Engineer: The target is a TonB C-terminal domain-containing protein from Capnocytophaga.

Target sequence: MLNSCNSIKNHKNKEMTISKFYDVDSVLMFENRSKNGEWIKSMWYTKEGKKYKFQLFPYEQQVKIFENQKDYDSFLLKNHRDIDYDFVGTYHVRLLVSKKGEIIDGRVIRKTQGCQPCDTLALQTIEIMKKKVKAVMYNKKANATTTIRIPFGKVYGKIKSY

Starting minibinder: MAIIEVEAPSPKDAKRAAREALRQFLRNSGLEDASVVAGVTFRPRSGSGDRAILRVYPDDYLDLRRR

Backbone model:
């Protein structure tokens, strides 16, 4: 291990831990920087090139996109276009949420393979969330991220919540 | 996450940070399971100088938890 006391002028980059997170297309989504186990900085990068600072909050301070499952189910029923053939799957989307509760960006981080039309439909649902949904913020000091699931292949009228 | 990539001062630091990153992501996503974090393996990358780089592929890890 490097001796950090003797390396002060060499710079903190040698002591920095950098964690980079990529979406399903291997495009950089955000990074976290820490030193000696302590968080320093988190930065989100949109595909359009915009940057946003955010914080990873403790679990009990997580942003909620919807107050409860019933609200999410109602949103999906009204706004989410599903497929009507024999595919069943889930798209996991990481959302960047402003300190005011507005959804700024969303990136697919996991998906069930085998449904090319689902790619477009998931993005459409994310765009509707950005326009219509105001998240419940428990900590209003910084932008935050969270993950939400977008289901496909409901068995006619059922919505998977996992 | 499709990929988490950690760059740290040593392989030990990278492995610890990768486990923490995966655990925090799962916890933030409501998919917490401490036993799955133990399976993270070190896969160093060349060209990092005196720093270690480790990749974690959450899909492999999360697929073990699916029912």
């Amino acid at each position: 291990m490097l001796n950090s006391c003797n390396s002060i002028k060499n710079h903190k980059n040698k002591e920095m831990t950098i964690s980079k997170f990529y979406d399903v297309d291997s495009v950089l989504m955000f990074e976290n920087r820490s030193k000696n186990g302590e968080w320093i900085k988190s930065m989100w990068y949109t595909k359009e090139g915009k940057k946003y600072k955010f914080q990873l909050f403790p679990y009990e301070q997580q942003v909620k996109i919807f107050e409860n499952q019933k609200d999410y189910d109602s949103f999906l029923l009204k706004n989410h276009r599903d497929i009507d053939y024999d595919f069943v799957g889930t798209y996991h989307v990481r959302l960047l949420v402003s300190k005011k509760g507005e959804i700024i960006d969303g990136r697919v981080i996991r998906k069930t393979q085998g449904c090319q039309p689902c790619d477009t439909l998931a993005l459409q649902t994310i765009e509707i969330m950005k326009k219509k949904v105001k998240a419940v913020m428990y900590n209003k000091k910084a932008n935050a991220t969270t993950t939400i699931r977008i289901p496909f292949g409901k068995v006619y009228g059922k919505i998977k919540s996992y | 996450m499709a990929i988490i990539e950690v760059e740290a001062p040593s392989p030990k630091d990278a492995k610890r940070a990768a486990r923490e990153a995966l655990r925090q992501f799962l916890r933030n996503s409501g998919l917490e399971d401490a036993s799955v974090v133990a399976g993270v393996t070190f896969r160093p990358r060349s060209g990092s100088g005196d720093r270690a780089i480790l990749r974690v592929y959450p899909d492999d890890y999360l697929d073990l938890r699916r029912r």

Analyst: All structures and binding effects here are computed predictions, not measurements.

Engineer: The first mutant is R51W. Binder R51 hydrogen-bonds to the backbone of target N13, K14 and M16. Would you expect the swap to destabilise the complex?

Analyst: Yes, it is likely much less stable, and no reliable binding pose emerges. Arginine can reach several backbone carbonyls at once, which a bulky, rigid tryptophan probably cannot.

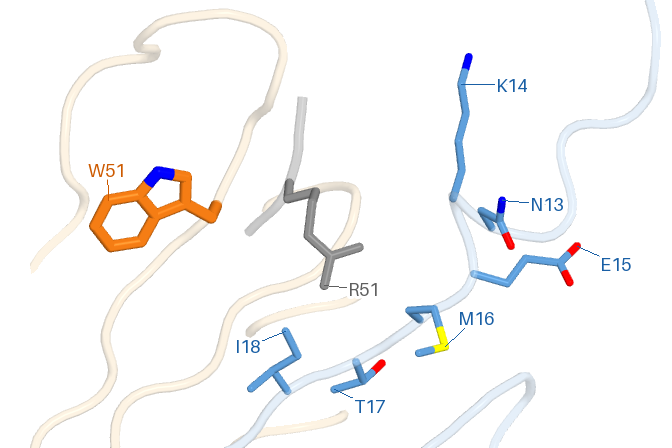
Binder swap R51W beside target N13, K14 and M16, with the old side chain gray, the new one orange and target residues blue. In every panel, a dashed line is a polar contact in that particular model; the discussion ignores those that don't recur across predictions.

Engineer: Next come E5M, R51H and D63H together. Binder E5 pairs backbones with target K20, R51 has those same hydrogen bonds, and D63 forms a salt bridge with target R110. Does this mutant attach better?

Analyst: No, it is predicted to attach far less well, with no dependable placement. Losing R51 again is a plausible cause, but the three effects cannot be separated.

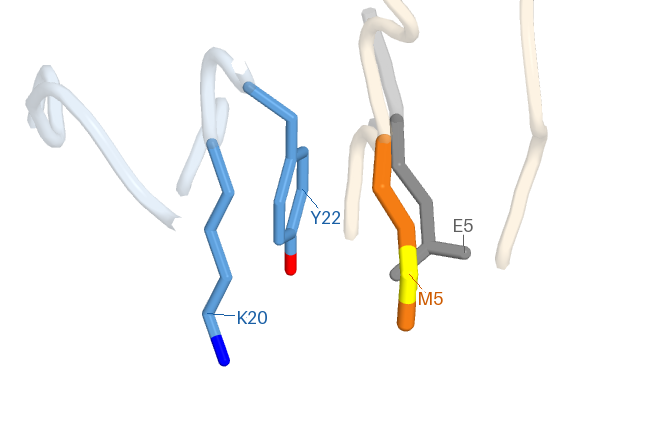
E5M beside target K20 and Y22.

Engineer: Take I4V, V6E and R51E. On the binder's first strand, I4 rests against target F21 and V6 against target S19, while R51 holds the target backbone. Do these make a better binder?

Analyst: No, a far worse one by prediction, with its position uncertain. Glutamate cannot donate arginine's hydrogen bonds, and a charge at position 6 may disturb packing, though neither is tested alone here.

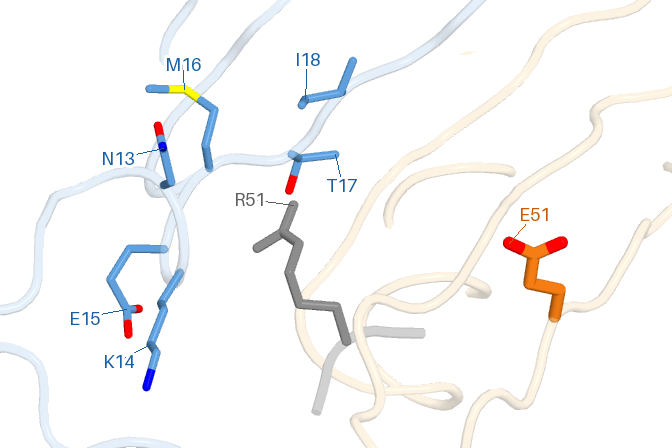
R51E, laid onto the earlier design's pose, near target N13, K14 and M16.

Engineer: R51N alone puts a small polar residue in place of that backbone-binding arginine. Is it a gain, a loss or neutral?

Analyst: A predicted loss, though a milder one. N51 makes no lasting contact, while binder P9 picks up target M16. Asparagine can donate hydrogen bonds, so the position probably also needs arginine's reach, and perhaps its charge.

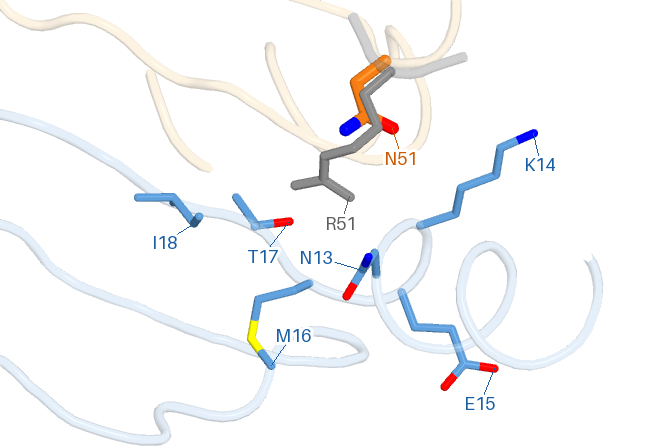
R51N near target N13, K14 and M16.

Engineer: Consider M1F, A21K and F25H. Binder M1 has no stable contact. In the first helix, A21 lies against target F21, and F25 against target I109. Would these destabilise the complex?

Analyst: Yes, likely by a lot, and the model cannot place the binder with confidence. Putting charged and polar groups against hydrophobic target residues may be responsible, but no single swap can be blamed.

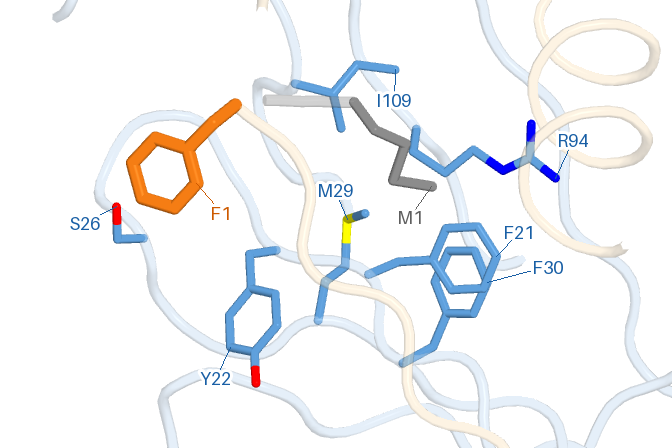
M1F, laid onto the earlier design's pose, with target residues including F21, Y22 and S26.

Engineer: Binder E5 pairs its backbone with target K20. Does the binder attach better after E5Q?

Analyst: No, it is predicted to attach about as before. Q5 keeps the pairing, a main-chain interaction that appears not to need the negative charge.

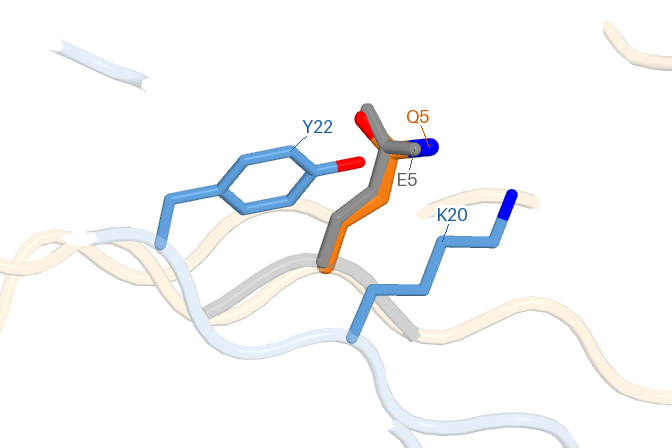
E5Q beside target K20 and Y22.

Engineer: Binder Q24, in the first helix, has no consistent target contact. Does Q24E make a better binder?

Analyst: Yes, a far better one by prediction. E24 forms a salt bridge with target R94. Elsewhere, binder P9 gains packing against target M16 and T17, and binder D63 loses its bridge to target R110. Glutamate is nearly glutamine's shape, so the benefit probably comes from placing a negative charge near the arginine. This becomes the best design so far.

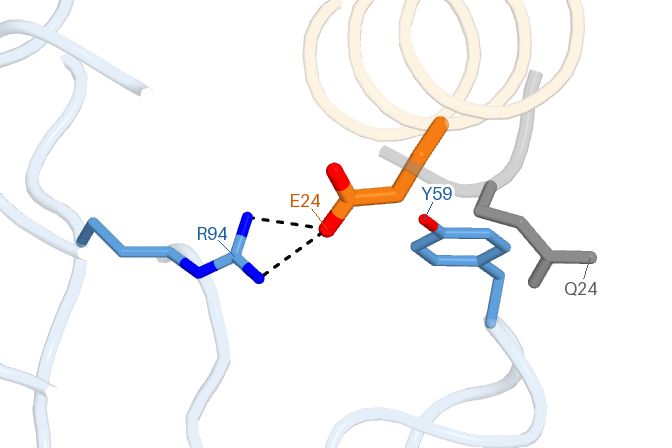
Q24E with target R94 and Y59.

Engineer: In that design, binder D59 only grazes target R110. How would you label D59E?

Analyst: Neutral for predicted binding. The longer E59 lies against R110, and binder S29 gains a backbone hydrogen bond with target R149, but these bring no clear benefit. D59 stays.

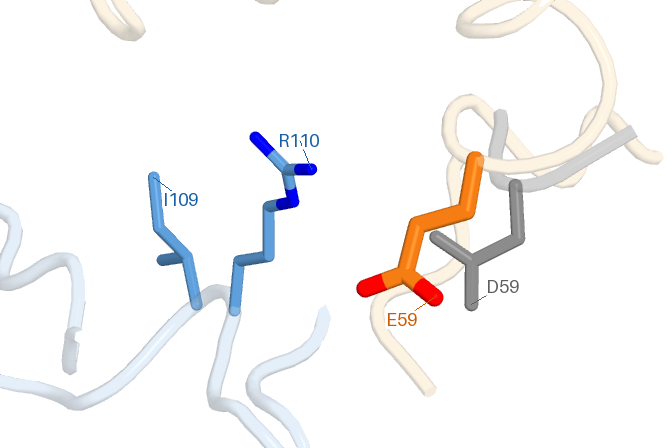
D59E near target I109 and R110.

Engineer: Now V6I, N28M and S29L. Binder V6 sits against target S19. In the first helix, N28 touches and hydrogen-bonds to target T147, and S29 just brushes target H92, R110 and R149. Would you expect a destabilised complex?

Analyst: No, it is likely stabilised. I6 still meets S19. M28 nestles against target F21, F30, R94 and I109, with a backbone hydrogen bond to T147. L29 contacts target H92, I109 and R110, with a backbone hydrogen bond to R149. Binder E24 trades its R94 salt bridge for a hydrogen bond to target N32, and binder P9 loses target K14.

Larger nonpolar side chains probably cover this partly hydrophobic patch better, although the credit belongs to the set. All three swaps join Q24E in the best design so far.

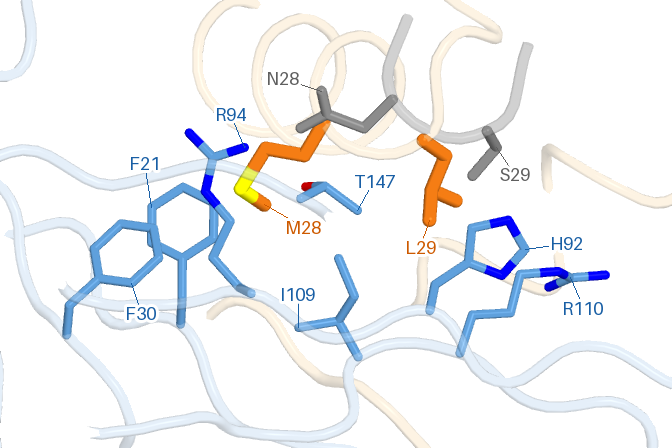
N28M and S29L among target F21, F30, H92, R94, I109, R110 and T147.

Engineer: Binder I6 now packs against target S19. Does I6R improve attachment?

Analyst: No, predicted attachment is far weaker, without a trustworthy pose. A branched hydrophobic residue suits a strand, whereas a long charged one may disrupt its packing against the target.

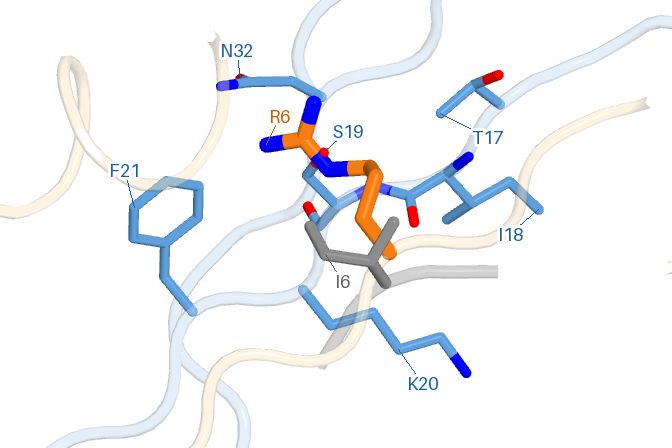
I6R, laid onto the earlier design's pose, near target T17, S19 and F21.

Engineer: In the best design so far, binder D59 makes a salt bridge with target R110. Does D59R make a better binder?

Analyst: No, it is predicted to be no different. R59 has no persistent target contact. Since even reversing the charge is tolerated, that bridge probably contributes little.

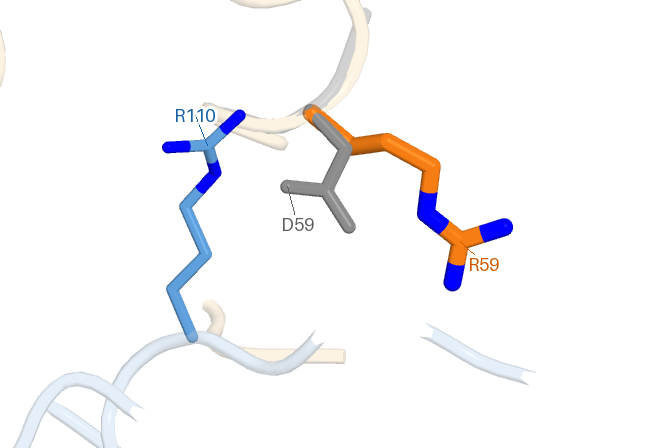
D59R near target R110.

Engineer: Binder A2, in the opening loop, lightly touches target Y22, D23, V24 and I109. Is A2P a gain, a loss or neutral?

Analyst: Neutral, as modelled. P2 only skims Y22. Binder M1 loses its backbone pairing with target V24 but settles against target S26. Binder P9 loses target T17, and binder L62 loses target R110. This end of the chain seems able to rearrange at little cost.

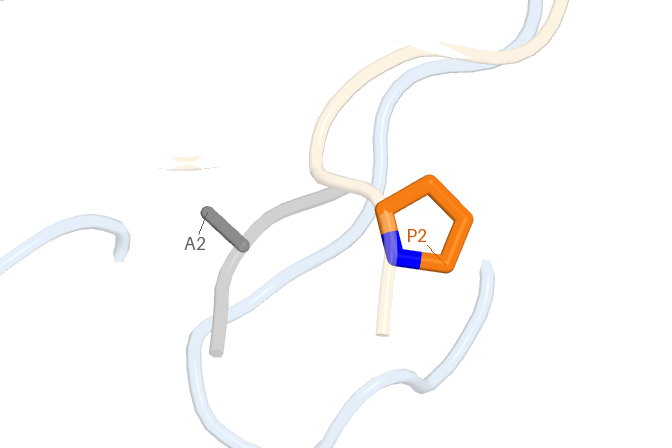
A2P, with the old binder laid onto the new pose and no target residue close enough to draw.

Engineer: What about I4V alone, where binder I4 contacts target F21? Would it destabilise the complex?

Analyst: Yes, that is likely. V4 still touches F21, but binder E5 loses a hydrogen bond to target Y22. Valine is one carbon smaller and probably fills the space beside the aromatic ring less well.

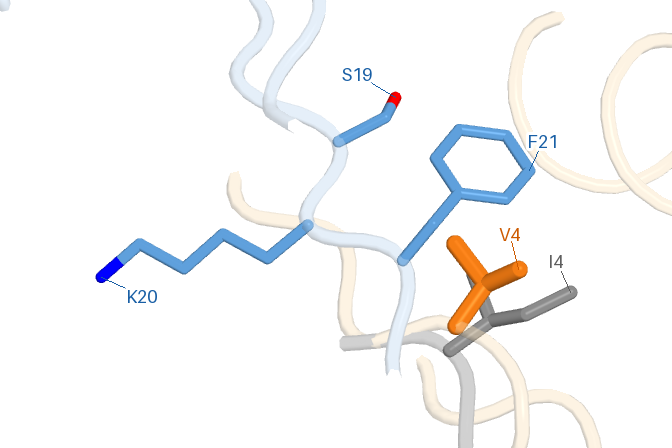
I4V beside target S19, K20 and F21.

Engineer: Binder D63 no longer has a regular target contact. Does the binder attach better after D63E?

Analyst: No, about as before in the prediction. E63 finds no partner either, suggesting this position now lies outside the interface. Binder E5 loses its hydrogen bond to target Y22 here too, so that loss alone is unlikely to explain the I4V result.

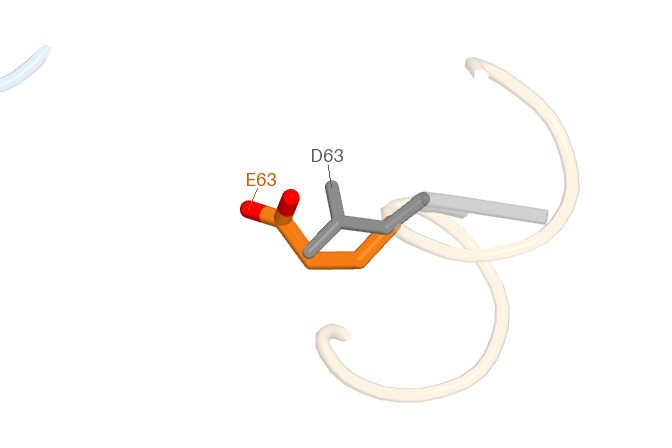
D63E, with no target residue close enough to draw.

Engineer: Return to binder I6, against target S19. Does I6K make a better binder?

Analyst: No, the prediction is far worse, and no convincing pose is found. Lysine and arginine fare alike, as did the mutant containing glutamate here, which suggests this site tolerates charged side chains poorly.

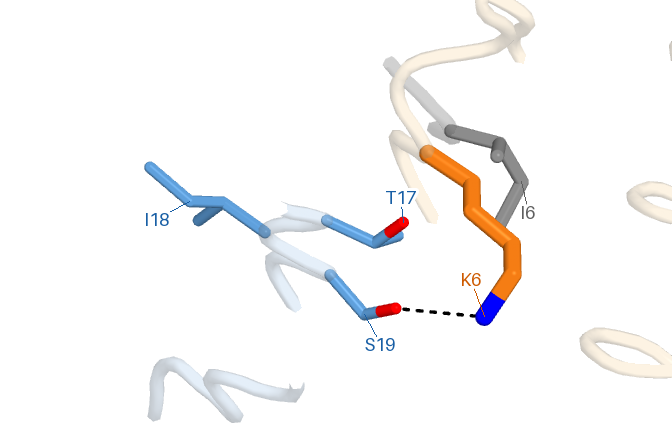
I6K near target T17, I18 and S19.

Engineer: Binder L29 contacts target H92, I109 and R110, and has a backbone hydrogen bond with target R149. How would you label L29I?

Analyst: Predicted neutral. I29 keeps all three packing partners and loses the hydrogen bond. Nonpolar bulk seems to matter more here than the exact branching.

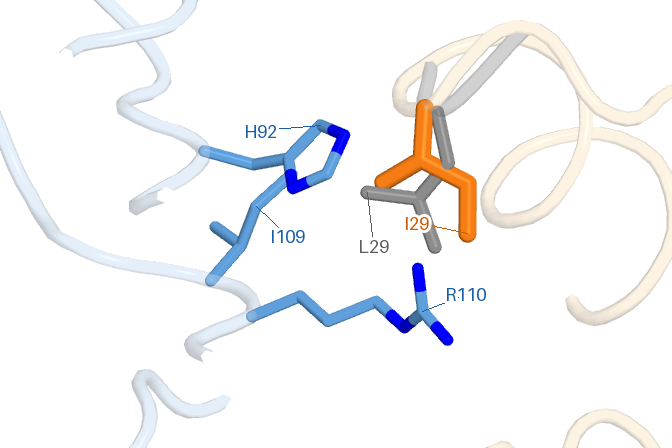
L29I against target H92, I109 and R110.

Engineer: Combine A2P, I4V and I6V. Binder A2 grazes target Y22, D23, V24 and I109, while I4 meets target F21 and I6 meets target S19. Would you expect destabilisation?

Analyst: Yes, the complex is likely less stable. Both valines keep their partners, and P2 only brushes Y22. Binder M1 loses its pairing with target V24, E5 its hydrogen bond to target Y22, and P9 its contact with target T17. I4V alone was unfavourable and could account for this, leaving the effect of I6V unresolved.

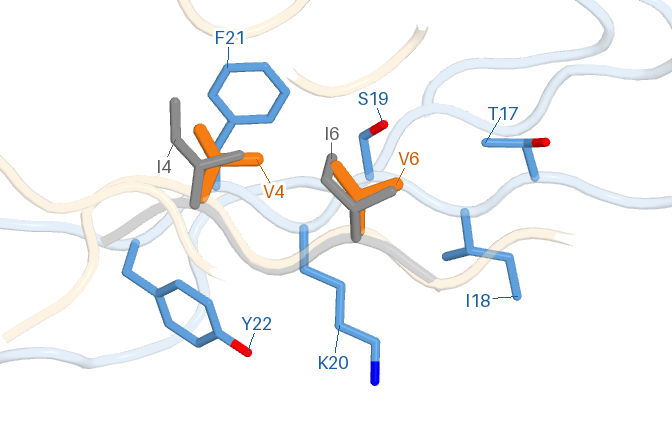
I6V and I4V along target T17 to Y22.

Engineer: Binder R27, in the first helix, lies against target Y59. Does R27M improve attachment?

Analyst: No, predicted attachment is about the same. M27 still contacts Y59, though binder E24 loses its hydrogen bond to target N32 and binder M28 loses target I109. A long side chain seems sufficient against that ring, with or without a charge.

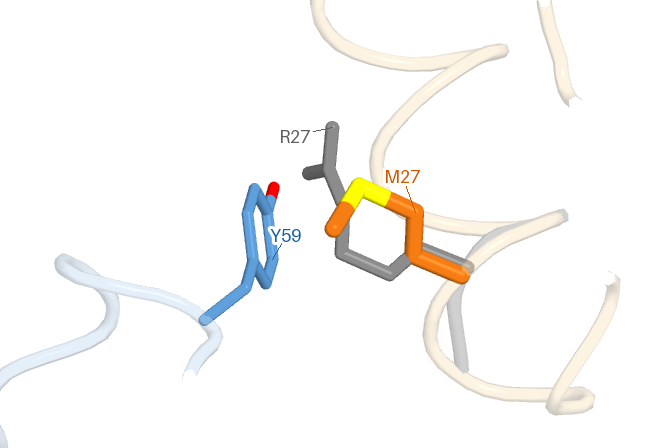
R27M against target Y59.

Engineer: Which design is best overall?

Analyst: The one carrying V6I, Q24E, N28M and S29L. It is predicted to bind far better than the starting design, with a confidently modelled interface.

Final sequence: MAIIEIEAPSPKDAKRAAREALREFLRMLGLEDASVVAGVTFRPRSGSGDRAILRVYPDDYLDLRRR

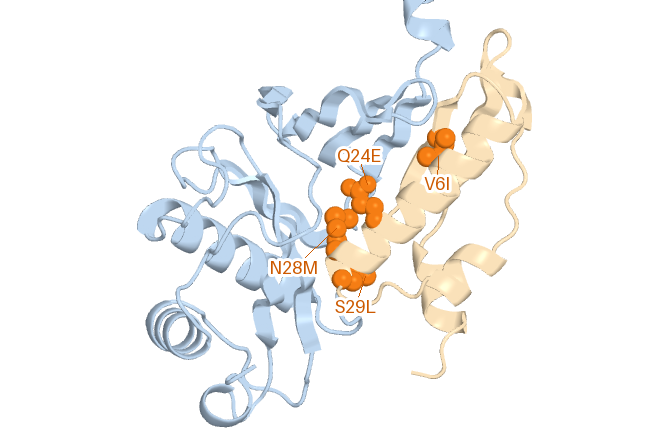
The whole final complex, with the target pale blue, the binder pale orange and side chains that differ from the start as orange spheres.

Engineer: What does this target want from a binder?

Analyst: The predictions favour a strand whose residues 3, 5 and 7 pair backbones with target Y22, K20 and I18. They favour isoleucine at binder position 4 against target F21, a branched hydrophobic residue at 6, and arginine at 51 to reach the target backbone around K14 and M16.

On the helix, they favour glutamate at binder position 24, near target R94 and N32. The best design also has methionine at 28 and leucine at 29, covering the patch around target F21, F30, H92 and I109, with isoleucine an apparent equal at 29. Binder positions 2, 27, 59 and 63 tolerate the swaps tried, without a predicted gain.

The predictions argue against replacing binder R51, shrinking I4 or putting a charge at 6. Keeping binder A21 and F25 nonpolar also looks prudent, though that evidence comes only from a combined mutant.